# A helical minibinder against a Marsarchaeota phosphatase-domain protein

The binder covers the N-terminal helix of its target, a tyrosine specific protein phosphatases domain-containing protein from Candidatus Marsarchaeota group 2. This helix presents a stripe of hydrophobic side chains edged by polar ones, with several loops nearby. The binder has 69 residues in three helices.

Target sequence: MDVKAQFSRLLSIVSSANRFDWVVRGLAVGTDNVSAETLKSNGIDCVVSVGANLVEEYDVDKLFLNVEDGEPPSEEQSVKAVEWINRRISEGKSVFVHCHAGMGRSVTLAACYLIATGYTSDEALRLLRERHPQSSPTKTQLTFLRSFETKYRGLLNQAK

Starting binder: NSEEIDEAIREFRSLSDRFQLRELSMIRSWLVAKRREAGGEDRASYAVLIAVVDEQMAKVREQERRRAQ

Computed backbone of the complex, before any changes:
């Protein structure tokens, strides 16, 4: 058992949470500490802030969800947010979804969007962990995602 | 082995300015759990890493104090 390897893995996981990661076309996730320069250079047109505002303000179309750390968004918040995101991505825009640490709240909302496009909760979480290694939703957030899948999987396909 | 821990410390320090107290506390808690499970030289290695994280936490707390002034 290699202490250095385990510590390096931990640092990589925590370090990735301070970053900006593309999950699917038009959708990125990250922390509140991503610079306006990084957002601009990646063509981010819209921001969803989940429970925390960006440290460096970026003058773009914005949606704020009041969500406590470690909790999921409400069902109503989640449905409205995924529709808001979908409208903008359908217009060719790119949306950045973030919270404070980029580990739970933003990941949960990004997973809701993926489920609404047709992913199962397991598929959405697998993709998020692959593209955003910091992804670490709480048990409450995971339970919410399974419930959201049951009710809303494929929601965004019905509008086509 | 000692070189491996020195490399781990250098890696941490190269990234540590990006961590707030919350992230440092998460890292520390994970290291404490690993030390508890470890035996032999690994236990001592985790103890060294915990001390390095504690040093950084103290540095961040001092920086926050200065901002409040």
């Amino acid at each position: 058992m290699d202490v250095k390897a385990q510590f390096s893995r931990l640092l990589s996981i925590v370090s990735s949470a301070n970053r900006f990661d593309w999950v699917v076309r038009g959708l990125a996730v990250g922390t509140d500490n991503v610079s306006a320069e990084t957002l601009k250079s990646n063509g981010i047109d819209c921001v969803v802030s989940v429970g925390a505002n960006l440290v460096e303000e970026y003058d773009v179309d914005k949606l704020f969800l009041n969500v406590e750390d470690g909790e999921p968004p409400s069902e109503e918040q989640s449905v409205k947010a995924v529709e808001w995101i979908n409208r903008r991505i359908s217009e060719g825009k790119s949306v950045f979804v973030h919270c404070h640490a980029g580990m739970g709240r933003s990941v949960t909302l990004a997973a809701c969007y993926l489920i609404a496009t047709g992913y199962t909760s397991d598929e959405a979480l697998r993709l998020l962990r692959e593209r955003h290694p910091q992804s670490s939703p709480t048990k409450t957030q995971l339970t919410f995602l399974r419930s959201f899948e049951t009710k809303y999987r494929g929601l965004l396909n019905q509008a086509k | 082995n000692s070189e491996e821990i020195d490399e781990a410390i250098r890696e941490f320090r190269s990234l540590s300015d990006r961590f707030q107290l919350r992230e440092l506390s998460m890292i520390r808690s994970w290291l404490v759990a690993k030390r508890r499970e470890a035996g032999g030289e690994d236990r001592a290695s985790y103890a060294v890493l915990i001390a390095v994280v504690d040093e950084q936490m103290a540095k961040v707390r001092e920086q926050e104090r200065r901002r409040a002034q």

All structures and binding outcomes here are computed, not measured. Each mutant is built on and compared with the baseline, meaning the best design so far.

## The hydrophobic stripe and its rim

The complex with the binder bearing A8I+E23A+I27L is predicted to be looser than with the starting baseline. Originally, binder A8 in helix 1 sits against target K4 and F7, while in helix 2, E23 meets target V14 and I27 spans target F7, L10, L11 and V14. The mutant cannot be placed reliably. Disturbed packing along the stripe is plausible, but no single substitution can be blamed.

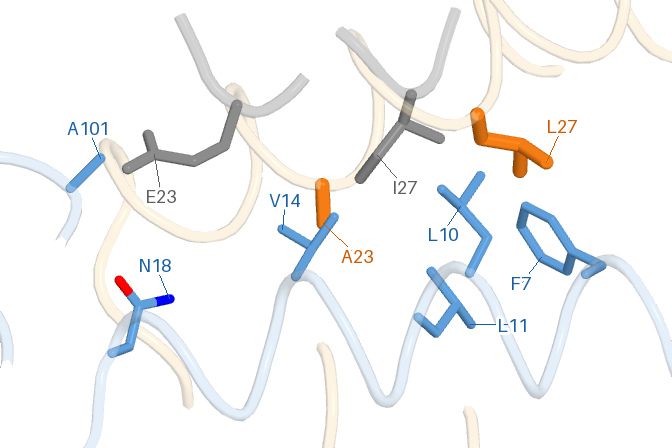
I27L and E23A overlaid on the baseline pose near target F7, L10, L11 and V14, with old side chains gray, new ones orange and target residues blue. Only one of the repeated predictions is pictured each time, with dashes for its possible hydrogen bonds; some don't hold up in repeat predictions, and the text doesn't count them.

If F12H+I27L is engineered into the binder, the target is expected to find it a looser partner. Binder F12 in helix 1 normally joins I27 in covering target F7 and L11. Histidine is more polar than phenylalanine, and leucine branches differently from isoleucine, so either could spoil the fit, although there is no dependable model to check.

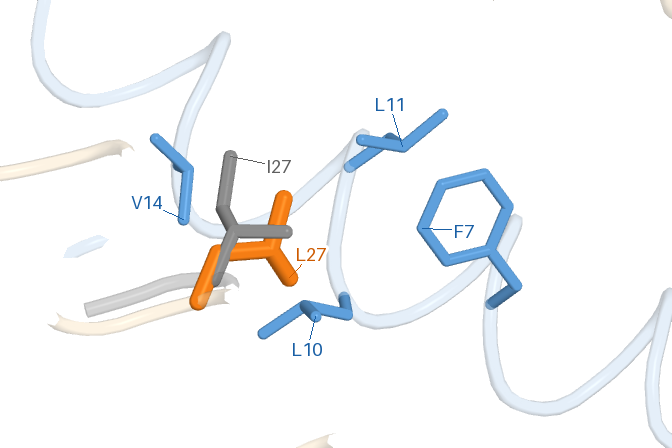
I27L overlaid on the baseline pose among target F7, L10, L11 and V14.

Adding R18K+R22Y+A58V should, by prediction, make binding tighter. In helix 2, binder R22 only grazes target H100, whereas Y22 lies against target R19, T31 and N33 and hydrogen-bonds to T31. Binder W30 also gains a hydrogen bond to target S136. Neither binder K18 in helix 1, replacing an arginine that brushes target S15, nor V58 in helix 3 makes a lasting contact. Tyrosine, offering a ring in place of a positive charge near a target arginine, is a plausible contributor but is not tested alone. All three substitutions enter the baseline.

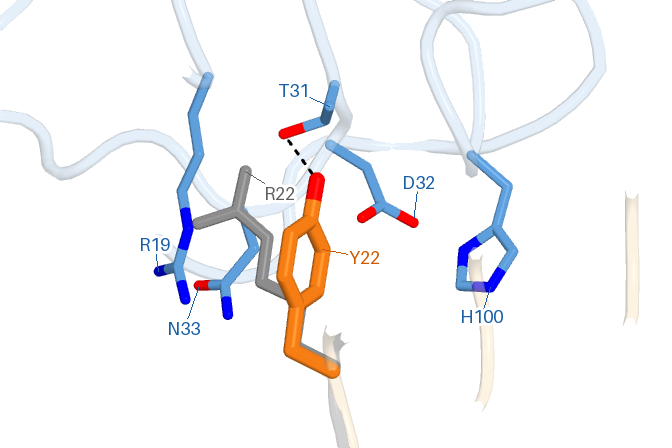
R22Y near target R19, T31, N33 and H100, with the two binders superimposed.

After E11L, the computed affinity for the target is lower. Binder E11 in helix 1 contacts target S8 and L11 and hydrogen-bonds to S8. Leucine keeps both contacts but cannot form the bond, and a wholly nonpolar side chain may be a poor match for this edge of the stripe.

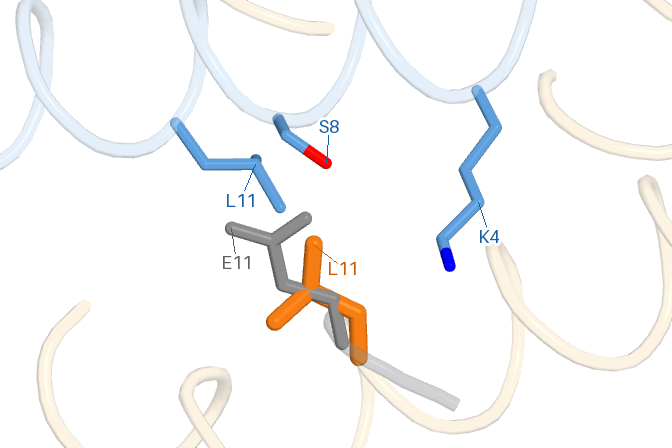
E11L beside target K4, S8 and L11.

The modelled complex with the L49I binder is likely no tighter or looser than with the baseline. Both side chains reach target F7 from helix 3, so either shape seems adequate. Elsewhere, binder Y22 gains hydrogen bonds to target D32 and the H100 backbone, binder E37 bonds to target T138, and binder W30 loses contact with target F7, all without net benefit. L49 stays.

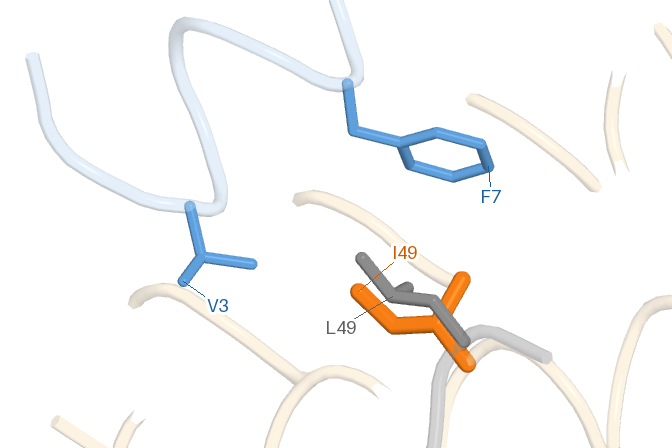
L49I beside target V3 and F7.

If E11T+Y22N+E37L is introduced, the target is predicted to find the binder a far looser partner. Three hydrogen-bonding side chains change together: binder E11 bonds to target S8, Y22 to target T31, and E37 in helix 2 to the backbone of target K139. Asparagine also lacks the broad ring of tyrosine. The mutant's placement is uncertain, and the loss cannot be divided among the three sites.

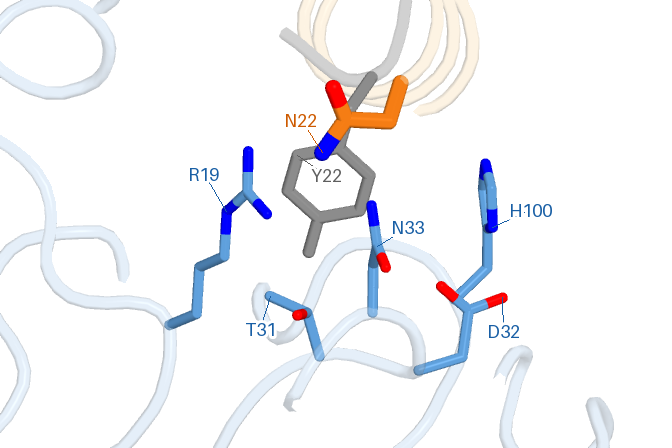
Y22N overlaid on the baseline pose near target R19, T31 and N33.

Adding F12Y should make no real difference to predicted binding. Tyrosine covers target F7 and L11 as phenylalanine does, suggesting that the ring does the work and the hydroxyl is merely tolerated. The baseline keeps F12.

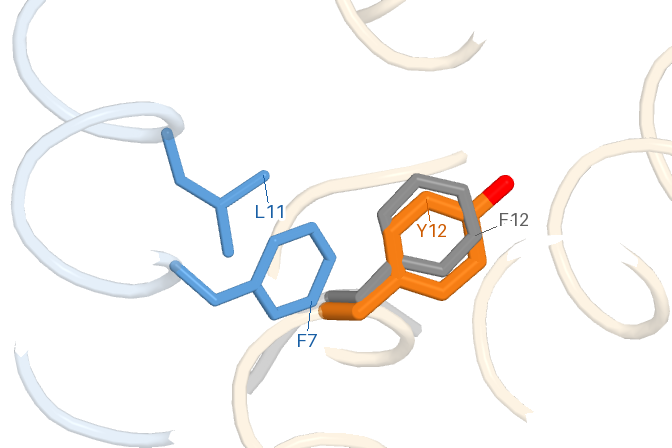
F12Y beside target F7 and L11.

## The target loops and the flanks of the stripe

After E23K+K34R+Y46F, the predicted affinity is lower. Binder K23 still meets target V14 but lacks the glutamate's salt bridge to target R19. Binder R34 hydrogen-bonds to the side chain and backbone of target S136, which K34 only skims, and F46 in helix 3 loses the tyrosine's contact with target V3.

The whole binder also shifts. Helix 2 gains contacts with target F7, L10 and D32, while helix 1 gives up contacts with target V3 and K4 and its hydrogen bond to S8. The new interactions apparently do not repay those lost.

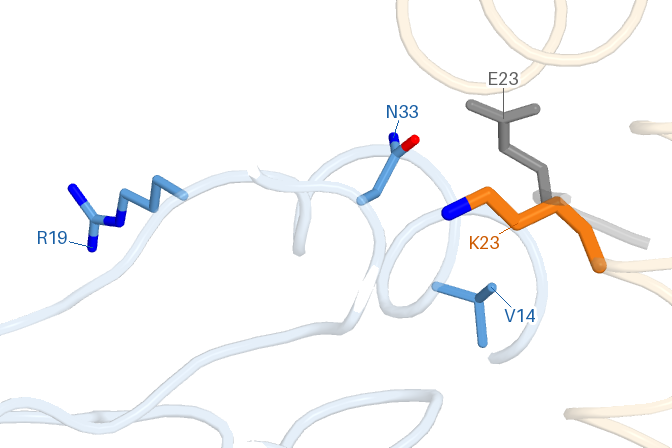
E23K near target V14, R19 and N33.

The complex with the binder bearing E23K+E37W is expected to be looser than with the baseline. The pair removes the acid that pairs with target R19 and puts a bulky indole where binder E37 meets target T138 and K139. Either could be costly, and the prediction yields no trustworthy arrangement to distinguish them.

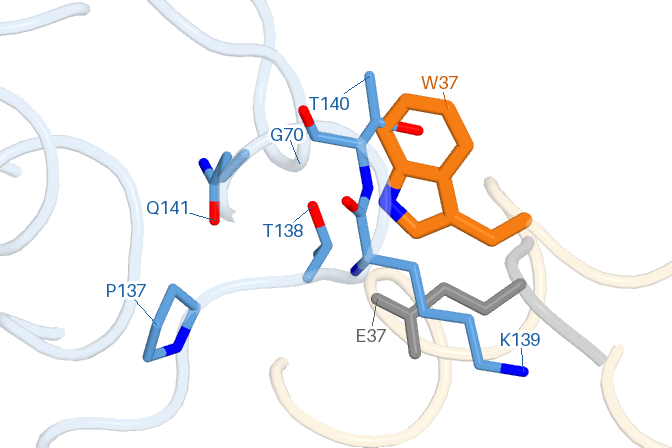
E37W overlaid on the baseline pose near target T138, K139 and T140.

With A8W+S25E+S45L built in, the binder is predicted to be a far looser partner for the target. All three replace small interface residues: binder A8 faces target K4 and F7, S25 in helix 2 hydrogen-bonds to target H100, and S45 in helix 3 touches target V3. Crowding is a reasonable guess, but no reliable model of the complex confirms it.

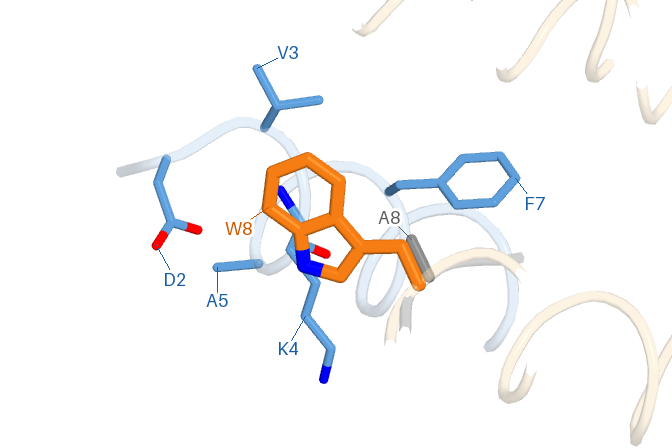
A8W overlaid on the baseline pose near target V3, K4 and F7.

Adding S25N is expected to leave binding about the same. Asparagine preserves the hydrogen bond to target H100 and rests against that residue too. This may be offset elsewhere, as binder Y22 loses contact with target N33, W30 its bond to target S136, and E37 its packing against target K139. The substitution is not kept.

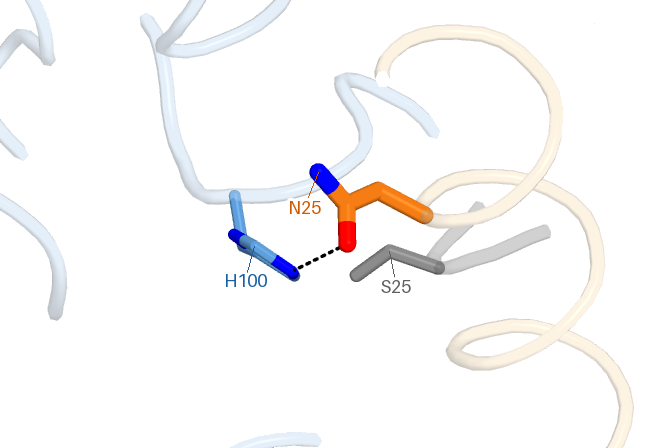
S25N beside target H100.

After E11Y, the modelled affinity is essentially the same, and E11 stays. Like leucine at this position, tyrosine contacts target S8 and L11 without the hydrogen bond. Losing that bond therefore cannot fully explain the leucine result. Tyrosine's larger surface or polar tip may compensate.

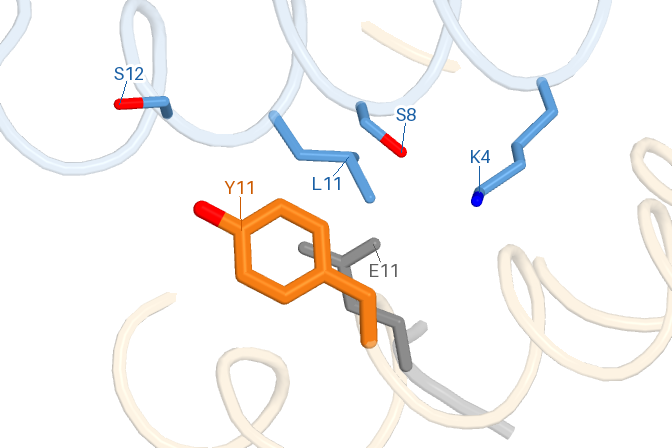
E11Y beside target K4, S8, L11 and S12.

The complex with the binder bearing S25D+A33N is predicted to be far tighter than with the baseline. Binder D25 hydrogen-bonds to target H100 as serine does, but adds a negative charge that may suit the histidine's surroundings. Further along helix 2, binder N33 settles against target T138, which alanine hardly reaches. Binder M26 trades target A101 for A17, and binder Y22 loses contact with target N33. These modest changes do not fully explain so large a gain, and neither substitution is isolated. Both are carried forward.

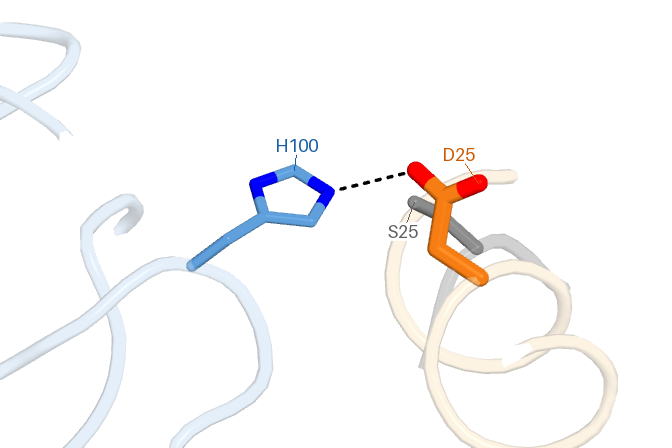
S25D beside target H100.

If D25Y+E37K is engineered into this new baseline, the target is expected to find it a far looser partner. A large ring replaces the small acid bonded to target H100, and a positive charge replaces a negative one beside target K139. Crowding and repulsion are both plausible, though the mutant's position on the target is unresolved.

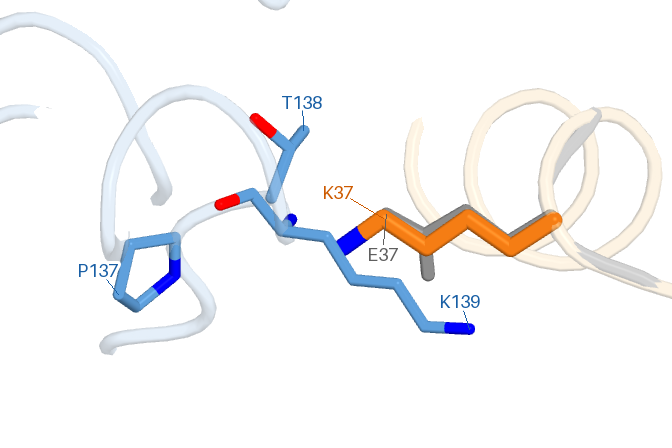
E37K overlaid on the baseline pose near target P137, T138 and K139.

Adding D6A should leave computed binding about where it is. Neither side chain at this helix 1 position engages the target consistently, which fits the outcome. A salt bridge appears between binder E11 and target K4 without evident benefit, and D6 is retained.

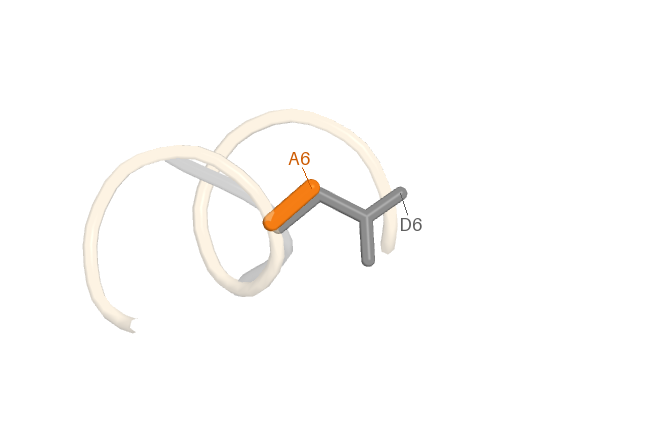
D6A on the binder, with no target residue near enough to draw.

After E23K alone, the predicted affinity is far higher, and the mutant becomes the baseline. Lysine keeps the contact with target V14 and adds a hydrogen bond to the backbone of target S15, while binder Y22 gains one to the backbone of target A17. An amine plausibly suits the free carbonyls at the end of the target helix.

The two earlier mutants containing E23K may have suffered from their other substitutions. The background also differs: there, binder E23 forms a salt bridge with target R19, but in the baseline carrying S25D+A33N it has no such bridge to lose.

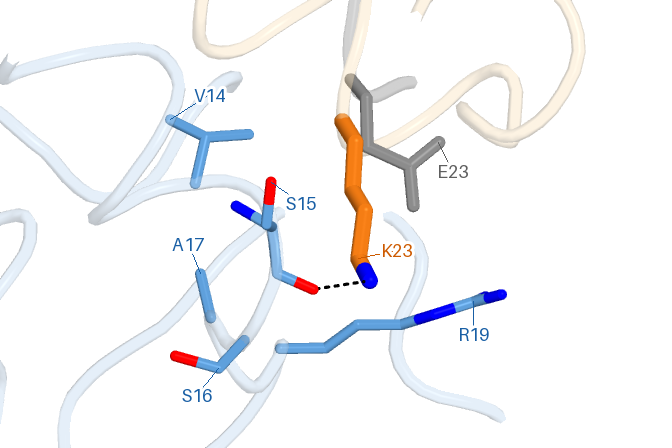
E23K near target V14, S15, A17 and R19.

The complex with the K34H+E37A binder is predicted to be about as tight as with the baseline. Binder H34 loses the lysine's hydrogen bond to target Q6 and only brushes Q6 and S136, while A37 gives up the contacts with target T138 and K139. Binder Y22 regains target N33. The polar contacts at this end of helix 2 thus appear dispensable, so earlier losses with leucine, tryptophan or lysine at position 37 probably reflect those side chains or their accompanying substitutions. The baseline is unchanged.

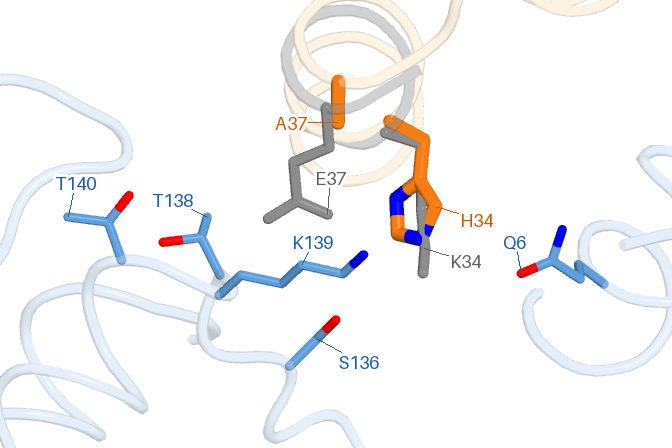
E37A and K34H near target Q6, S136, T138 and K139.

## The N-terminal tip of the target helix

If I5H+Y46F is introduced, the target is predicted to find the binder a looser partner. Binder I5 in helix 1 and Y46 in helix 3 both touch target V3. Here F46 maintains that contact, while the more polar H5 does not. Thinner hydrophobic cover may matter, but so may the missing tyrosine hydroxyl.

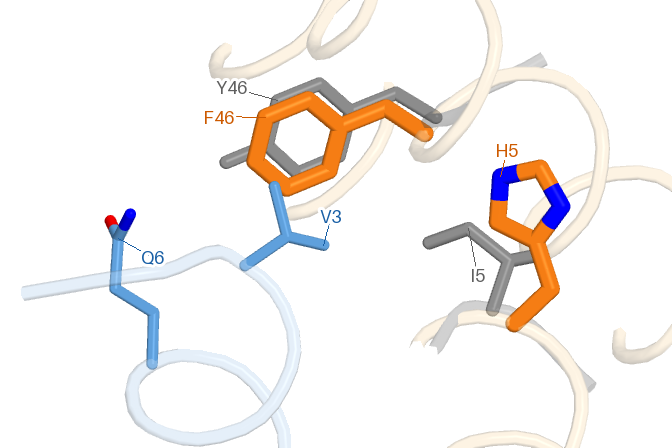
Y46F and I5H near target V3 and Q6.

Adding E4W+I5L is expected to make binding no different, and the pair is not adopted. Binder L5 also loses target V3, but W4 reaches it, whereas E4 lies against target K4. Tryptophan may therefore stand in for the isoleucine. Elsewhere, binder Y22 gains contacts with target N18, T31 and N33, while binder F12 loses target L11 and binder D42 loses target V3.

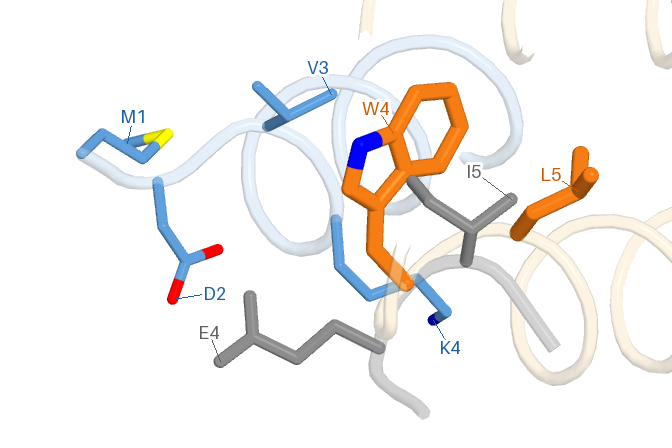
E4W and I5L near target M1, D2, V3 and K4.

## The interface as a whole

The best design carries R18K+R22Y+E23K+S25D+A33N+A58V. Its interface is modelled with confidence, and it is predicted to bind far more tightly than the starting binder.

Final binder: NSEEIDEAIREFRSLSDKFQLYKLDMIRSWLVNKRREAGGEDRASYAVLIAVVDEQMVKVREQERRRAQ

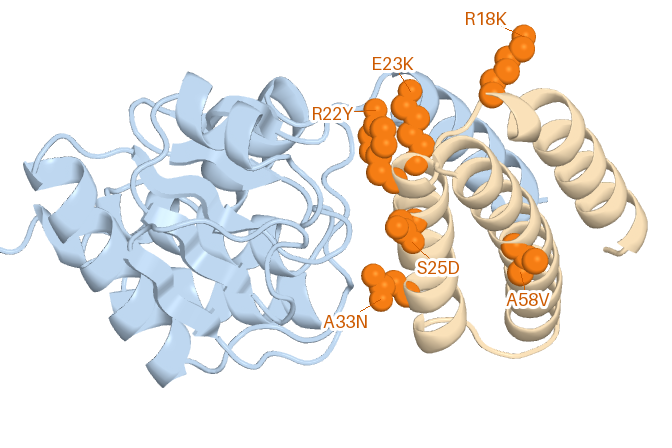
The whole final complex, with the target pale blue, the binder pale orange and side chains that differ from the start as orange spheres.

The predictions favor continuous hydrophobic cover over target F7, L10, L11 and V14, supplied by binder A8, F12, L15, F19, M26, I27, W30, L31 and L49, with binder I5, D42, S45 and Y46 surrounding target V3. Tyrosine is tolerated at binder position 12 and isoleucine at 49. On the rim, position 11 does better with glutamate or tyrosine than with leucine.

The predicted gains all involve binder helix 2. The clearest is lysine at 23, reaching the backbone of target S15, although it helps only as tested with D25 and N33 already in the binder. Tyrosine at 22 beside target R19, aspartate at 25 and asparagine at 33 against target T138 are favored as parts of combinations. The bond from binder D25 to target H100 is not evident in the final model, so its role is uncertain. Binder positions 6, 34 and 37 allow some latitude.

The predictions disfavor combinations that enlarge the small residues at binder positions 8, 25 and 45, replace I27 with leucine, put histidine at hydrophobic positions 5 or 12, or remove the ring at 22. Extra hydrogen bonds alone are no assurance of better predicted binding, particularly when contacts along the target helix are lost in exchange.